Editing an antibody Fv against a streptococcal TlpA family reductase

The surface this antibody Fv covered was a polar, heavily charged patch of helices and adjoining loops on a TlpA family protein disulfide reductase from Streptococcus. All the structures and effects on binding described here came from computation, not experiment.

Target sequence: MLTSNEGAQVQLSDYKFRPKVVVFWASWCPDCQKELPIIQRLYDKYQDKVDFFMVDIVDGERETLETSHQFLRNQGFTFPVYIDQDLQAFKFFDVKAIPTIFIVDKDGIVKQIYVEQGSEEILSKDLKQLIND

Starting design: VH: EVQLQESGPSLVKPSQTLSLTCSVTGDSITRGIWSWIRKFPGNKLEYMGYINGDGNTEYHPSLKSRISITRDTSKNQHYLQLSSVTTEDTATYYCANLRQHYWGEGTLVTVSA VL: DIVLTQSPATLSVTPGDSVSLSCRASQSIKDELHWYQQKSHESPRLLIKYAEILASGIPSRFSGSGSGTDFTLSINSVETEDFGMYFCQQPKAQPVTFGGGTKLEIK

Backbone model:
Amino acid sequence: MLTSNEGAQVQLSDYKFRPKVVVFWASWCPDCQKELPIIQRLYDKYQDKVDFFMVDIVDGERETLETSHQFLRNQGFTFPVYIDQDLQAFKFFDVKAIPTIFIVDKDGIVKQIYVEQGSEEILSKDLKQLIND
Amino acid sequence: EVQLQESGPSLVKPSQTLSLTCSVTGDSITRGIWSWIRKFPGNKLEYMGYINGDGNTEYHPSLKSRISITRDTSKNQHYLQLSSVTTEDTATYYCANLRQHYWGEGTLVTVSA
Amino acid sequence: DIVLTQSPATLSVTPGDSVSLSCRASQSIKDELHWYQQKSHESPRLLIKYAEILASGIPSRFSGSGSGTDFTLSINSVETEDFGMYFCQQPKAQPVTFGGGTKLEIK
């Protein structure tokens, strides 16, 4: 269960029949700051065929809704951002470090996991392959 | 569905200030980059500048001395002001979000005595 | 500023012909080139993004290719609704720039 920027509740399992990219991040994280522009470019290219879930880890301490919103305004990102309700997705995906990127096929199967770094070239290759399947 | 709509006077006299409004529905102007573009007679497109979600602006150098882009987040609108207009500023003016490829319908502004 | 040079300025064709439109950038923009169509009294319509990716809802007779400085928009079997202006646009560097356009007109 995730909460969108507009407060709507969403389930990842409701997004069938398309490849998915799930990214766990926080605005204070330097590796996330380097990776998010790359994800934005992939979103710009593939949003019509791939669902993107940019999951903000809001712990109420280092990352708050305020710090997240300020960062997003500053960066001009357009990808959809979600808040993990009660860290359910974080625990379900067994995330240990951020950023962590899950490449998920149309059937919900995780095909690749990238921790802390994923180049545009590598990620683009994964997405193109999944789109063609 | 995100929609952009330009509004404002269609006729402006030389030396006056051209003022246009872009009304945005379906998305918040507190995120993303919101731009103004104009199309001259003869089909030339000129990028004029933008305002981002933080309210920071960047203008095309050729217009920097005459242009102002502002916003009202409570109305979800952003505004173009172009001062000291001449007949060479006659164009169709568009607001746009070029990253997401949303364009307004455009509004023709004629500068004439 | 990154200058985008489009050629030819005008293409006169008969429906059913296949055509190619060129856009050349003054410096490398990698794959960061978009193609727009604009008909009279309409807003620009995105056709191709990032040199080769077909935009949602655009017929498959449109395709794009190229990288670096040389880019091509191709229309396989032109239809009557395809006549109008075509622009390339680069978002890589500020200021954003557009090509001078190619007018596709009926012969």

Numbering runs sequentially along each chain, without an antibody scheme. Binder residues are labelled VH or VL, and unlabelled residues belong to the target. At the start, VL lay over the helix carrying Arg41, Asp44 and Lys45, while VH covered the stretch from Arg73 to Phe79. A script chose the edits, making each candidate from the best design so far.

The first candidate changed VL Lys49 to Arg in the framework, and predicted binding was about the same as at the start. The lysine had formed a salt bridge with Asp48, hydrogen-bonded to the Asp44 backbone and rested against Lys45. Arginine kept both polar links and traded the packing for a hydrogen bond to the Lys45 backbone, so either positive side chain seemed to serve. Elsewhere, VH gained contacts with Gly76 and Thr78 while VL lost its salt bridges to Arg41. The starting design stayed.

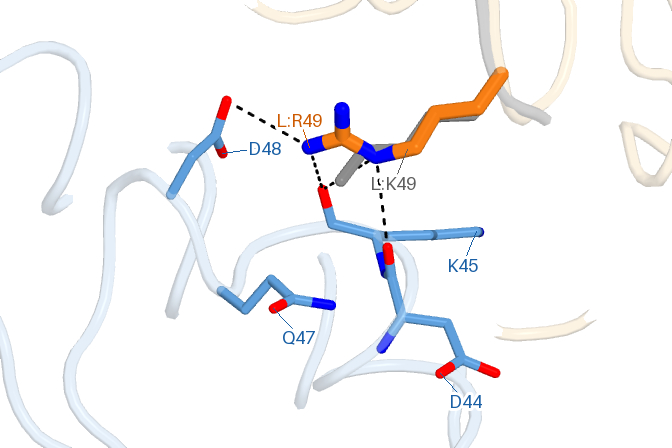
VL Lys49 to Arg near Asp44, Lys45 and Asp48, with the old side chain gray, the new one orange and target residues blue. Only one of the repeated predictions is pictured each time, with dashes for its possible hydrogen bonds; the discussion ignores those that don't recur across predictions.

The next candidate combined VL Glu32 to Trp in CDR-L1 with VL Ser56 to Gln in CDR-L2. Following these edits, the binder was predicted to bind more strongly. Tryptophan gave up the glutamate's salt bridge with Arg41 but still lay against that residue, and glutamine touched Asp48 as serine had. VL Asp31 also lost its bridge to Arg41, while VH Arg31 gained contacts with Thr78 and VH Asn52 bonded to the Asn74 backbone. Neither edit could be credited alone, and both were carried forward.

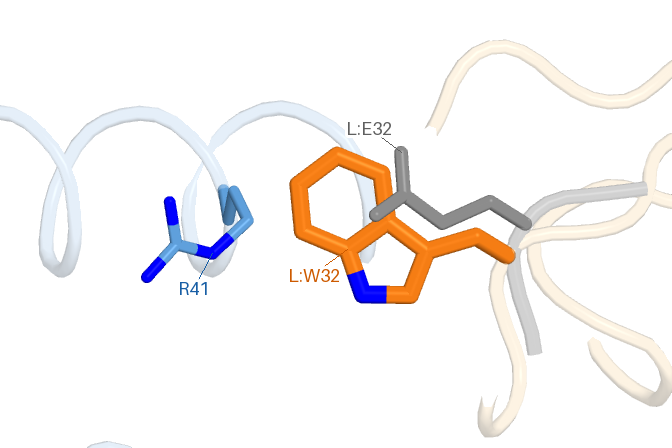
VL Glu32 to Trp beside Arg41.

Then came VH Arg31 to Ile in CDR-H1 together with VH Asn52 to Ser in CDR-H2. According to the prediction, this variant bound far worse than the best design so far, and it could not be placed reliably on the target. The arginine had packed against Thr78 and bonded to its backbone, while the asparagine had bonded to the Asn74 backbone. Isoleucine's side chain cannot hydrogen-bond and serine has less reach, so either loss could have been responsible. Both edits were dropped.

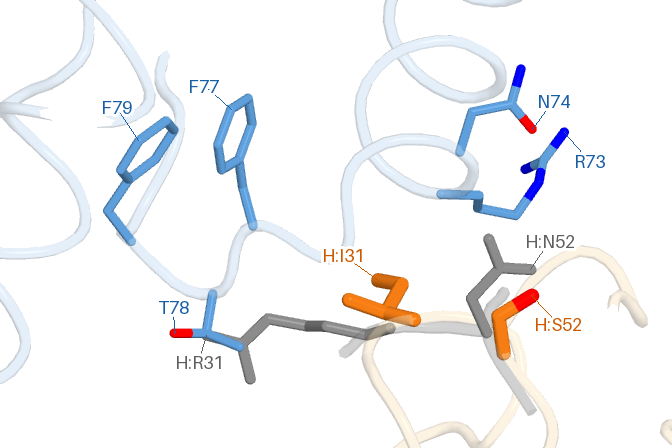
VH Arg31 to Ile and VH Asn52 to Ser, with Arg73, Asn74, Phe77, Thr78 and Phe79.

VH Asp54 to Gly, in CDR-H2, came out ahead of the best design so far in computed binding. The aspartate had looked useful, lying against Arg73 and Asn74 with a salt bridge to the former and a hydrogen bond to the latter. Glycine instead made a backbone-to-backbone hydrogen bond with Arg73. Its small size and flexibility probably let the loop settle against the target's main chain. The edit was kept.

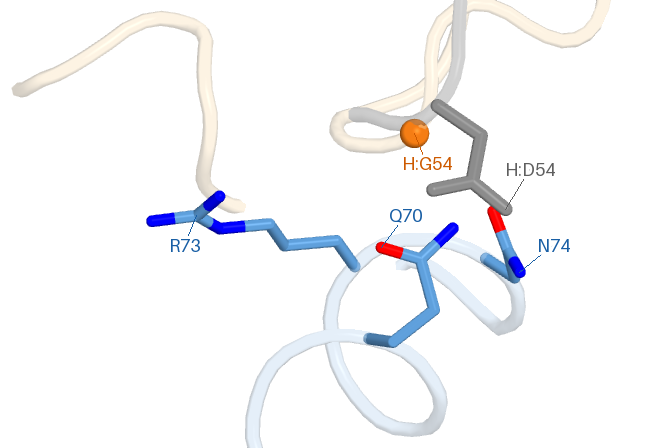
VH Asp54 to Gly near Gln70, Arg73 and Asn74.

After VL Trp32 to Glu, a reversion, the binder was expected to hold about as strongly as before. The ring's packing against Arg41 disappeared, the glutamate found no lasting partner, and VL Ile53 lost touch with Tyr46. This suggested that the tryptophan contributed little in this setting, though it stayed in the design.

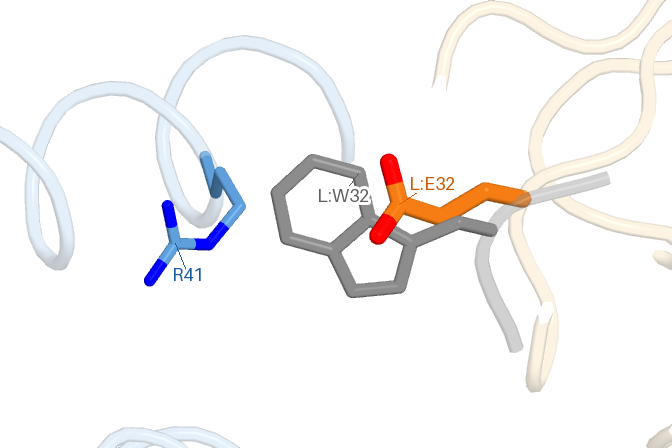
VL Trp32 to Glu beside Arg41.

The VH Gly54 to Trp variant was predicted to bind far worse than the best design so far. Where glycine had bonded to the Arg73 backbone, tryptophan left no trustworthy bound arrangement. With glycine favored over aspartate and tryptophan far behind, the likely explanation was a shortage of room or a loop shape that suited glycine. Glycine remained.

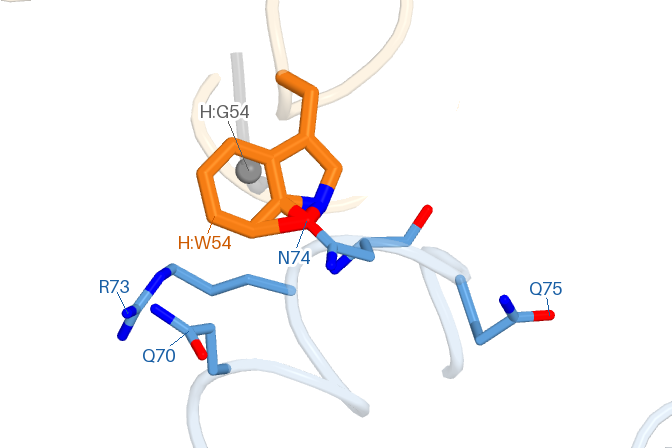
VH Gly54 to Trp with Gln70, Arg73, Asn74 and Gln75.

VL Gln56 to Lys was level with the best design so far in modelled binding. Both side chains rested against Asp48, and the added positive charge produced no salt bridge. A nearby opposite charge was apparently not enough to help, so glutamine stayed.

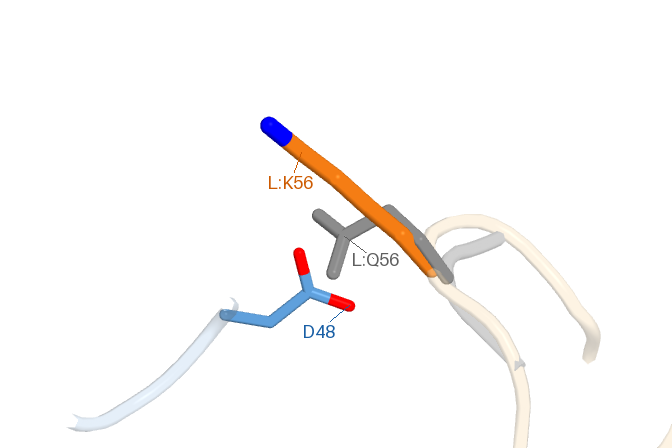
VL Gln56 to Lys beside Asp48.

Following VH Thr30 to Leu in CDR-H1, predicted binding became stronger. Both residues packed against Arg73, so the contacts alone did not explain the gain. The larger, more hydrophobic leucine may have covered the nonpolar part of the arginine side chain better. It was carried forward.

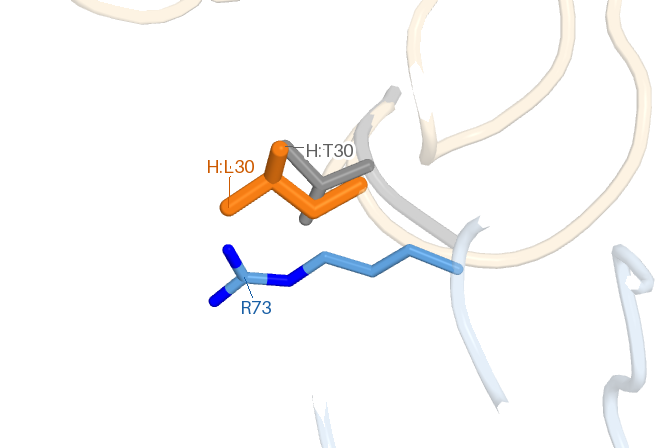
VH Thr30 to Leu beside Arg73.

VL Trp32 to Glu was then tried with that leucine in place, and the prediction put it on a par with the best design so far. Again the contact with Arg41 went and nothing stable replaced it, further evidence that this packing was dispensable. Tryptophan was retained.

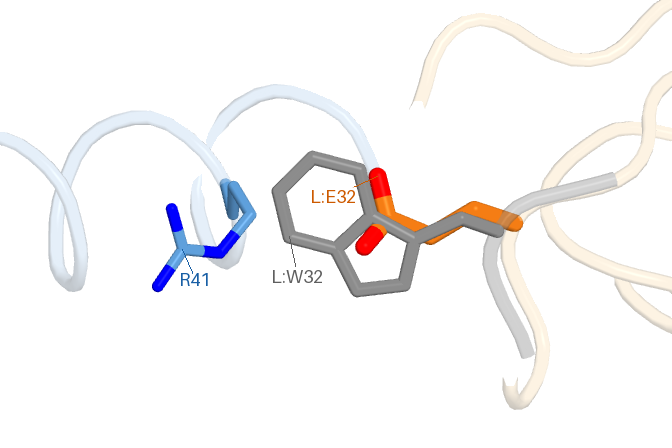
VL Trp32 to Glu, with Arg41 drawn.

VH Ile33 to Phe, in CDR-H1, fell behind the best design so far in computed binding. Isoleucine had only grazed Gly76, whereas phenylalanine pressed against both Gln75 and Gly76. The extra contact brought no benefit, and the contacts gave no clear reason for the decline. The edit was discarded.

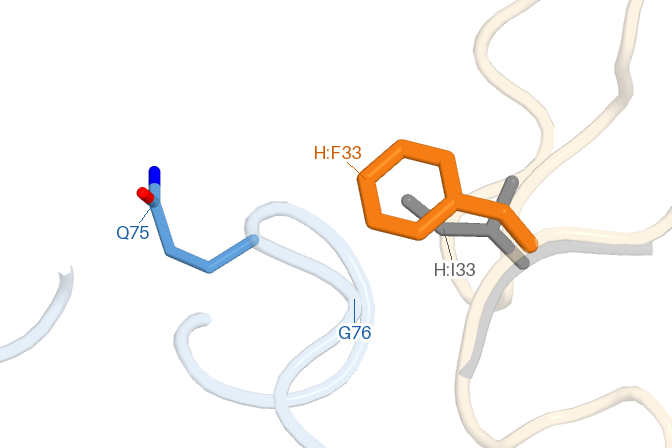
VH Ile33 to Phe beside Gln75 and Gly76.

With VL Ala93 to Ser in CDR-L3, the binder was expected to bind much as before. Neither residue had a persistent contact with the target, so the new hydroxyl seemed to have nothing there to engage. A separate salt bridge between VL Glu52 and Lys128 disappeared without evident cost. Alanine stayed.

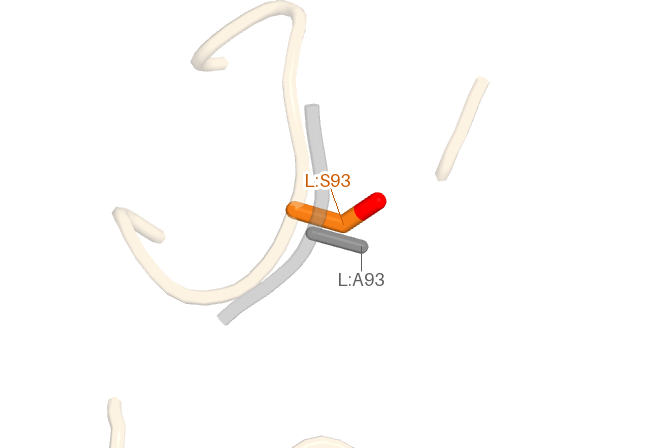
VL Ala93 to Ser, with no target residue near enough to draw.

Another candidate paired VH Ile33 to Phe with VL Trp32 to Glu, and it was predicted to bind about as well as the best design so far. Phenylalanine again packed against Gln75 and Gly76, and glutamate again gave up the contact with Arg41. These contacts did not explain why the pair escaped the penalty of phenylalanine alone, so that penalty may have depended on context. Neither edit was kept.

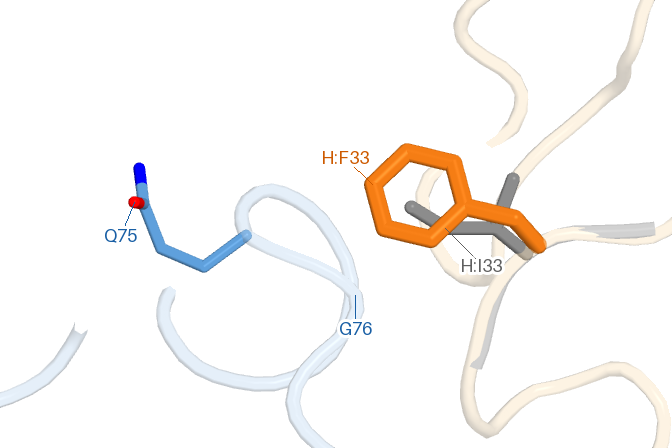
VH Ile33 to Phe, with Gln75 and Gly76 drawn.

VL Tyr50 to His, in CDR-L2, came out far below the best design so far in modelled binding. Tyrosine had lain across Asp44 and Lys45, while the smaller histidine held no consistent contact. The whole binder shifted, separating VH Leu30 from Arg73 and breaking the hydrogen bonds from VH Arg31 to Thr78 and from VH Asn56 to Asn74. The broad tyrosine ring probably helped seat both chains, and it was retained.

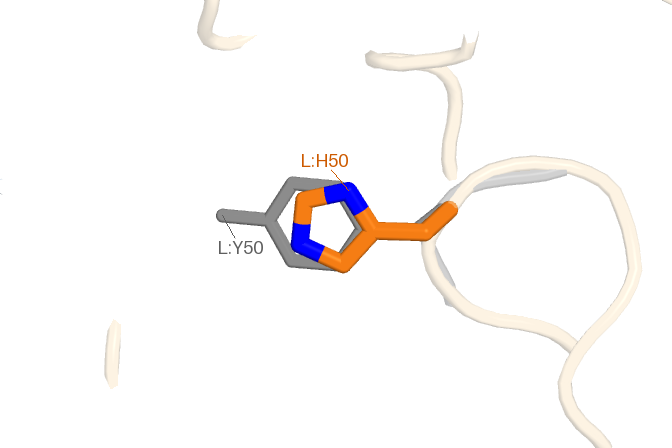
VL Tyr50 to His, with the old binder laid onto the new pose and no target residue near enough to draw.

Following VL Asp31 to Asn in CDR-L1, predicted binding was far weaker, and no dependable placement emerged. The aspartate had formed a salt bridge with Lys45 while sitting near the like-charged Glu120. Asparagine has nearly the same shape without the charge, which suggested that the attraction to Lys45 mattered much more than any repulsion from Glu120. Aspartate stayed.

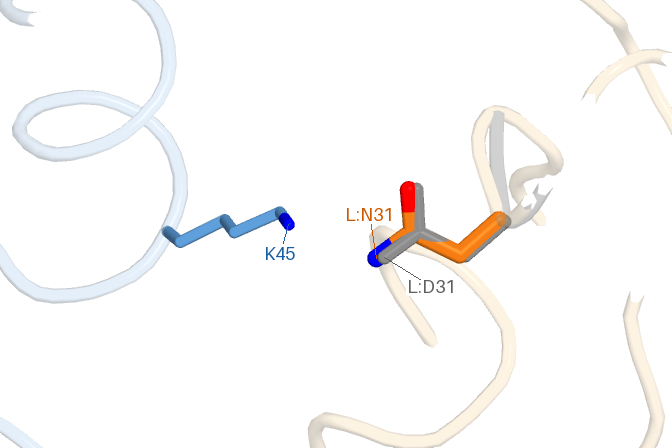
VL Asp31 to Asn beside Lys45, with the variant laid onto the earlier design's pose.

According to the prediction, the VH Arg99 to Lys variant, edited in CDR-H3, bound worse than the best design so far. Arginine had packed against Gln40 and Asp44, formed a salt bridge with Asp44 and hydrogen-bonded to the Gly76 backbone. Lysine kept only the salt bridge. Arginine's broad guanidinium group seemed to link the helix and the loop in a way that charge alone could not, so the edit was dropped.

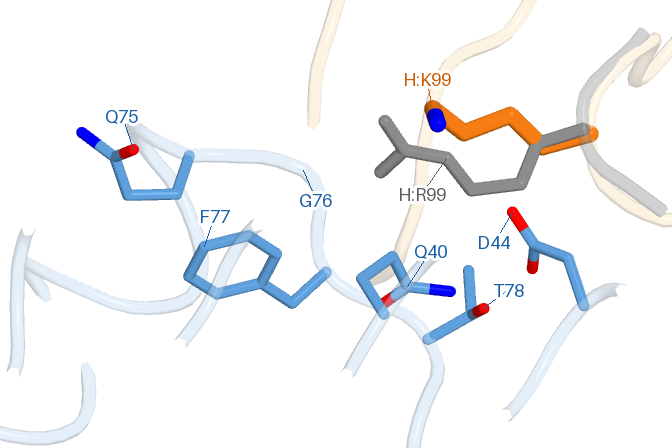
VH Arg99 to Lys with Gln40, Asp44, Gly76 and Thr78.

The best design overall carried VH Thr30 to Leu, VH Asp54 to Gly, VL Glu32 to Trp and VL Ser56 to Gln. It was predicted to bind far better than the starting design, with moderate confidence in the modelled interface.

Final design: VH: EVQLQESGPSLVKPSQTLSLTCSVTGDSILRGIWSWIRKFPGNKLEYMGYINGGGNTEYHPSLKSRISITRDTSKNQHYLQLSSVTTEDTATYYCANLRQHYWGEGTLVTVSA VL: DIVLTQSPATLSVTPGDSVSLSCRASQSIKDWLHWYQQKSHESPRLLIKYAEILAQGIPSRFSGSGSGTDFTLSINSVETEDFGMYFCQQPKAQPVTFGGGTKLEIK

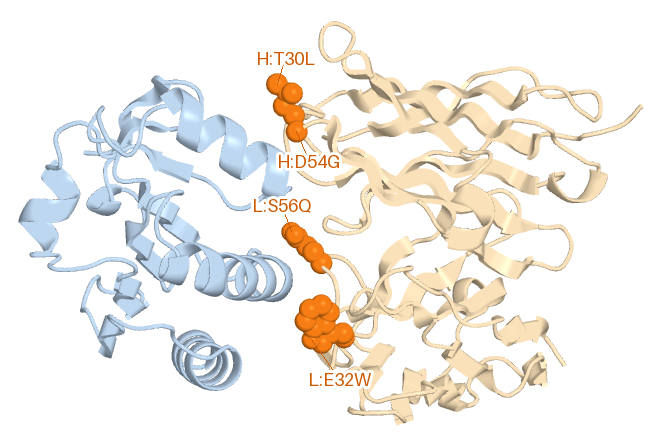
The whole final complex, with the target pale blue, the binder pale orange and the side chains that differ from the start as orange spheres.

On the helix carrying Asp44 and Lys45, the predictions favored a negative charge at VL 31, a broad tyrosine ring at VL 50 and an arginine at VH 99 that also reached Gly76. Around Arg73, they favored a hydrophobic leucine at VH 30 and a glycine at VH 54 for close backbone contact. They also favored keeping VH Arg31 and VH Asn52 as hydrogen-bond partners for the target's backbone, although those were only tested together. VL 32, 49, 56 and 93 tolerated the alternatives tried, and phenylalanine at VH 33 offered no gain. The predictions argued most strongly against bulk at VH 54, histidine at VL 50, loss of the charge at VL 31, and removing the VH 31 and VH 52 hydrogen bonds together.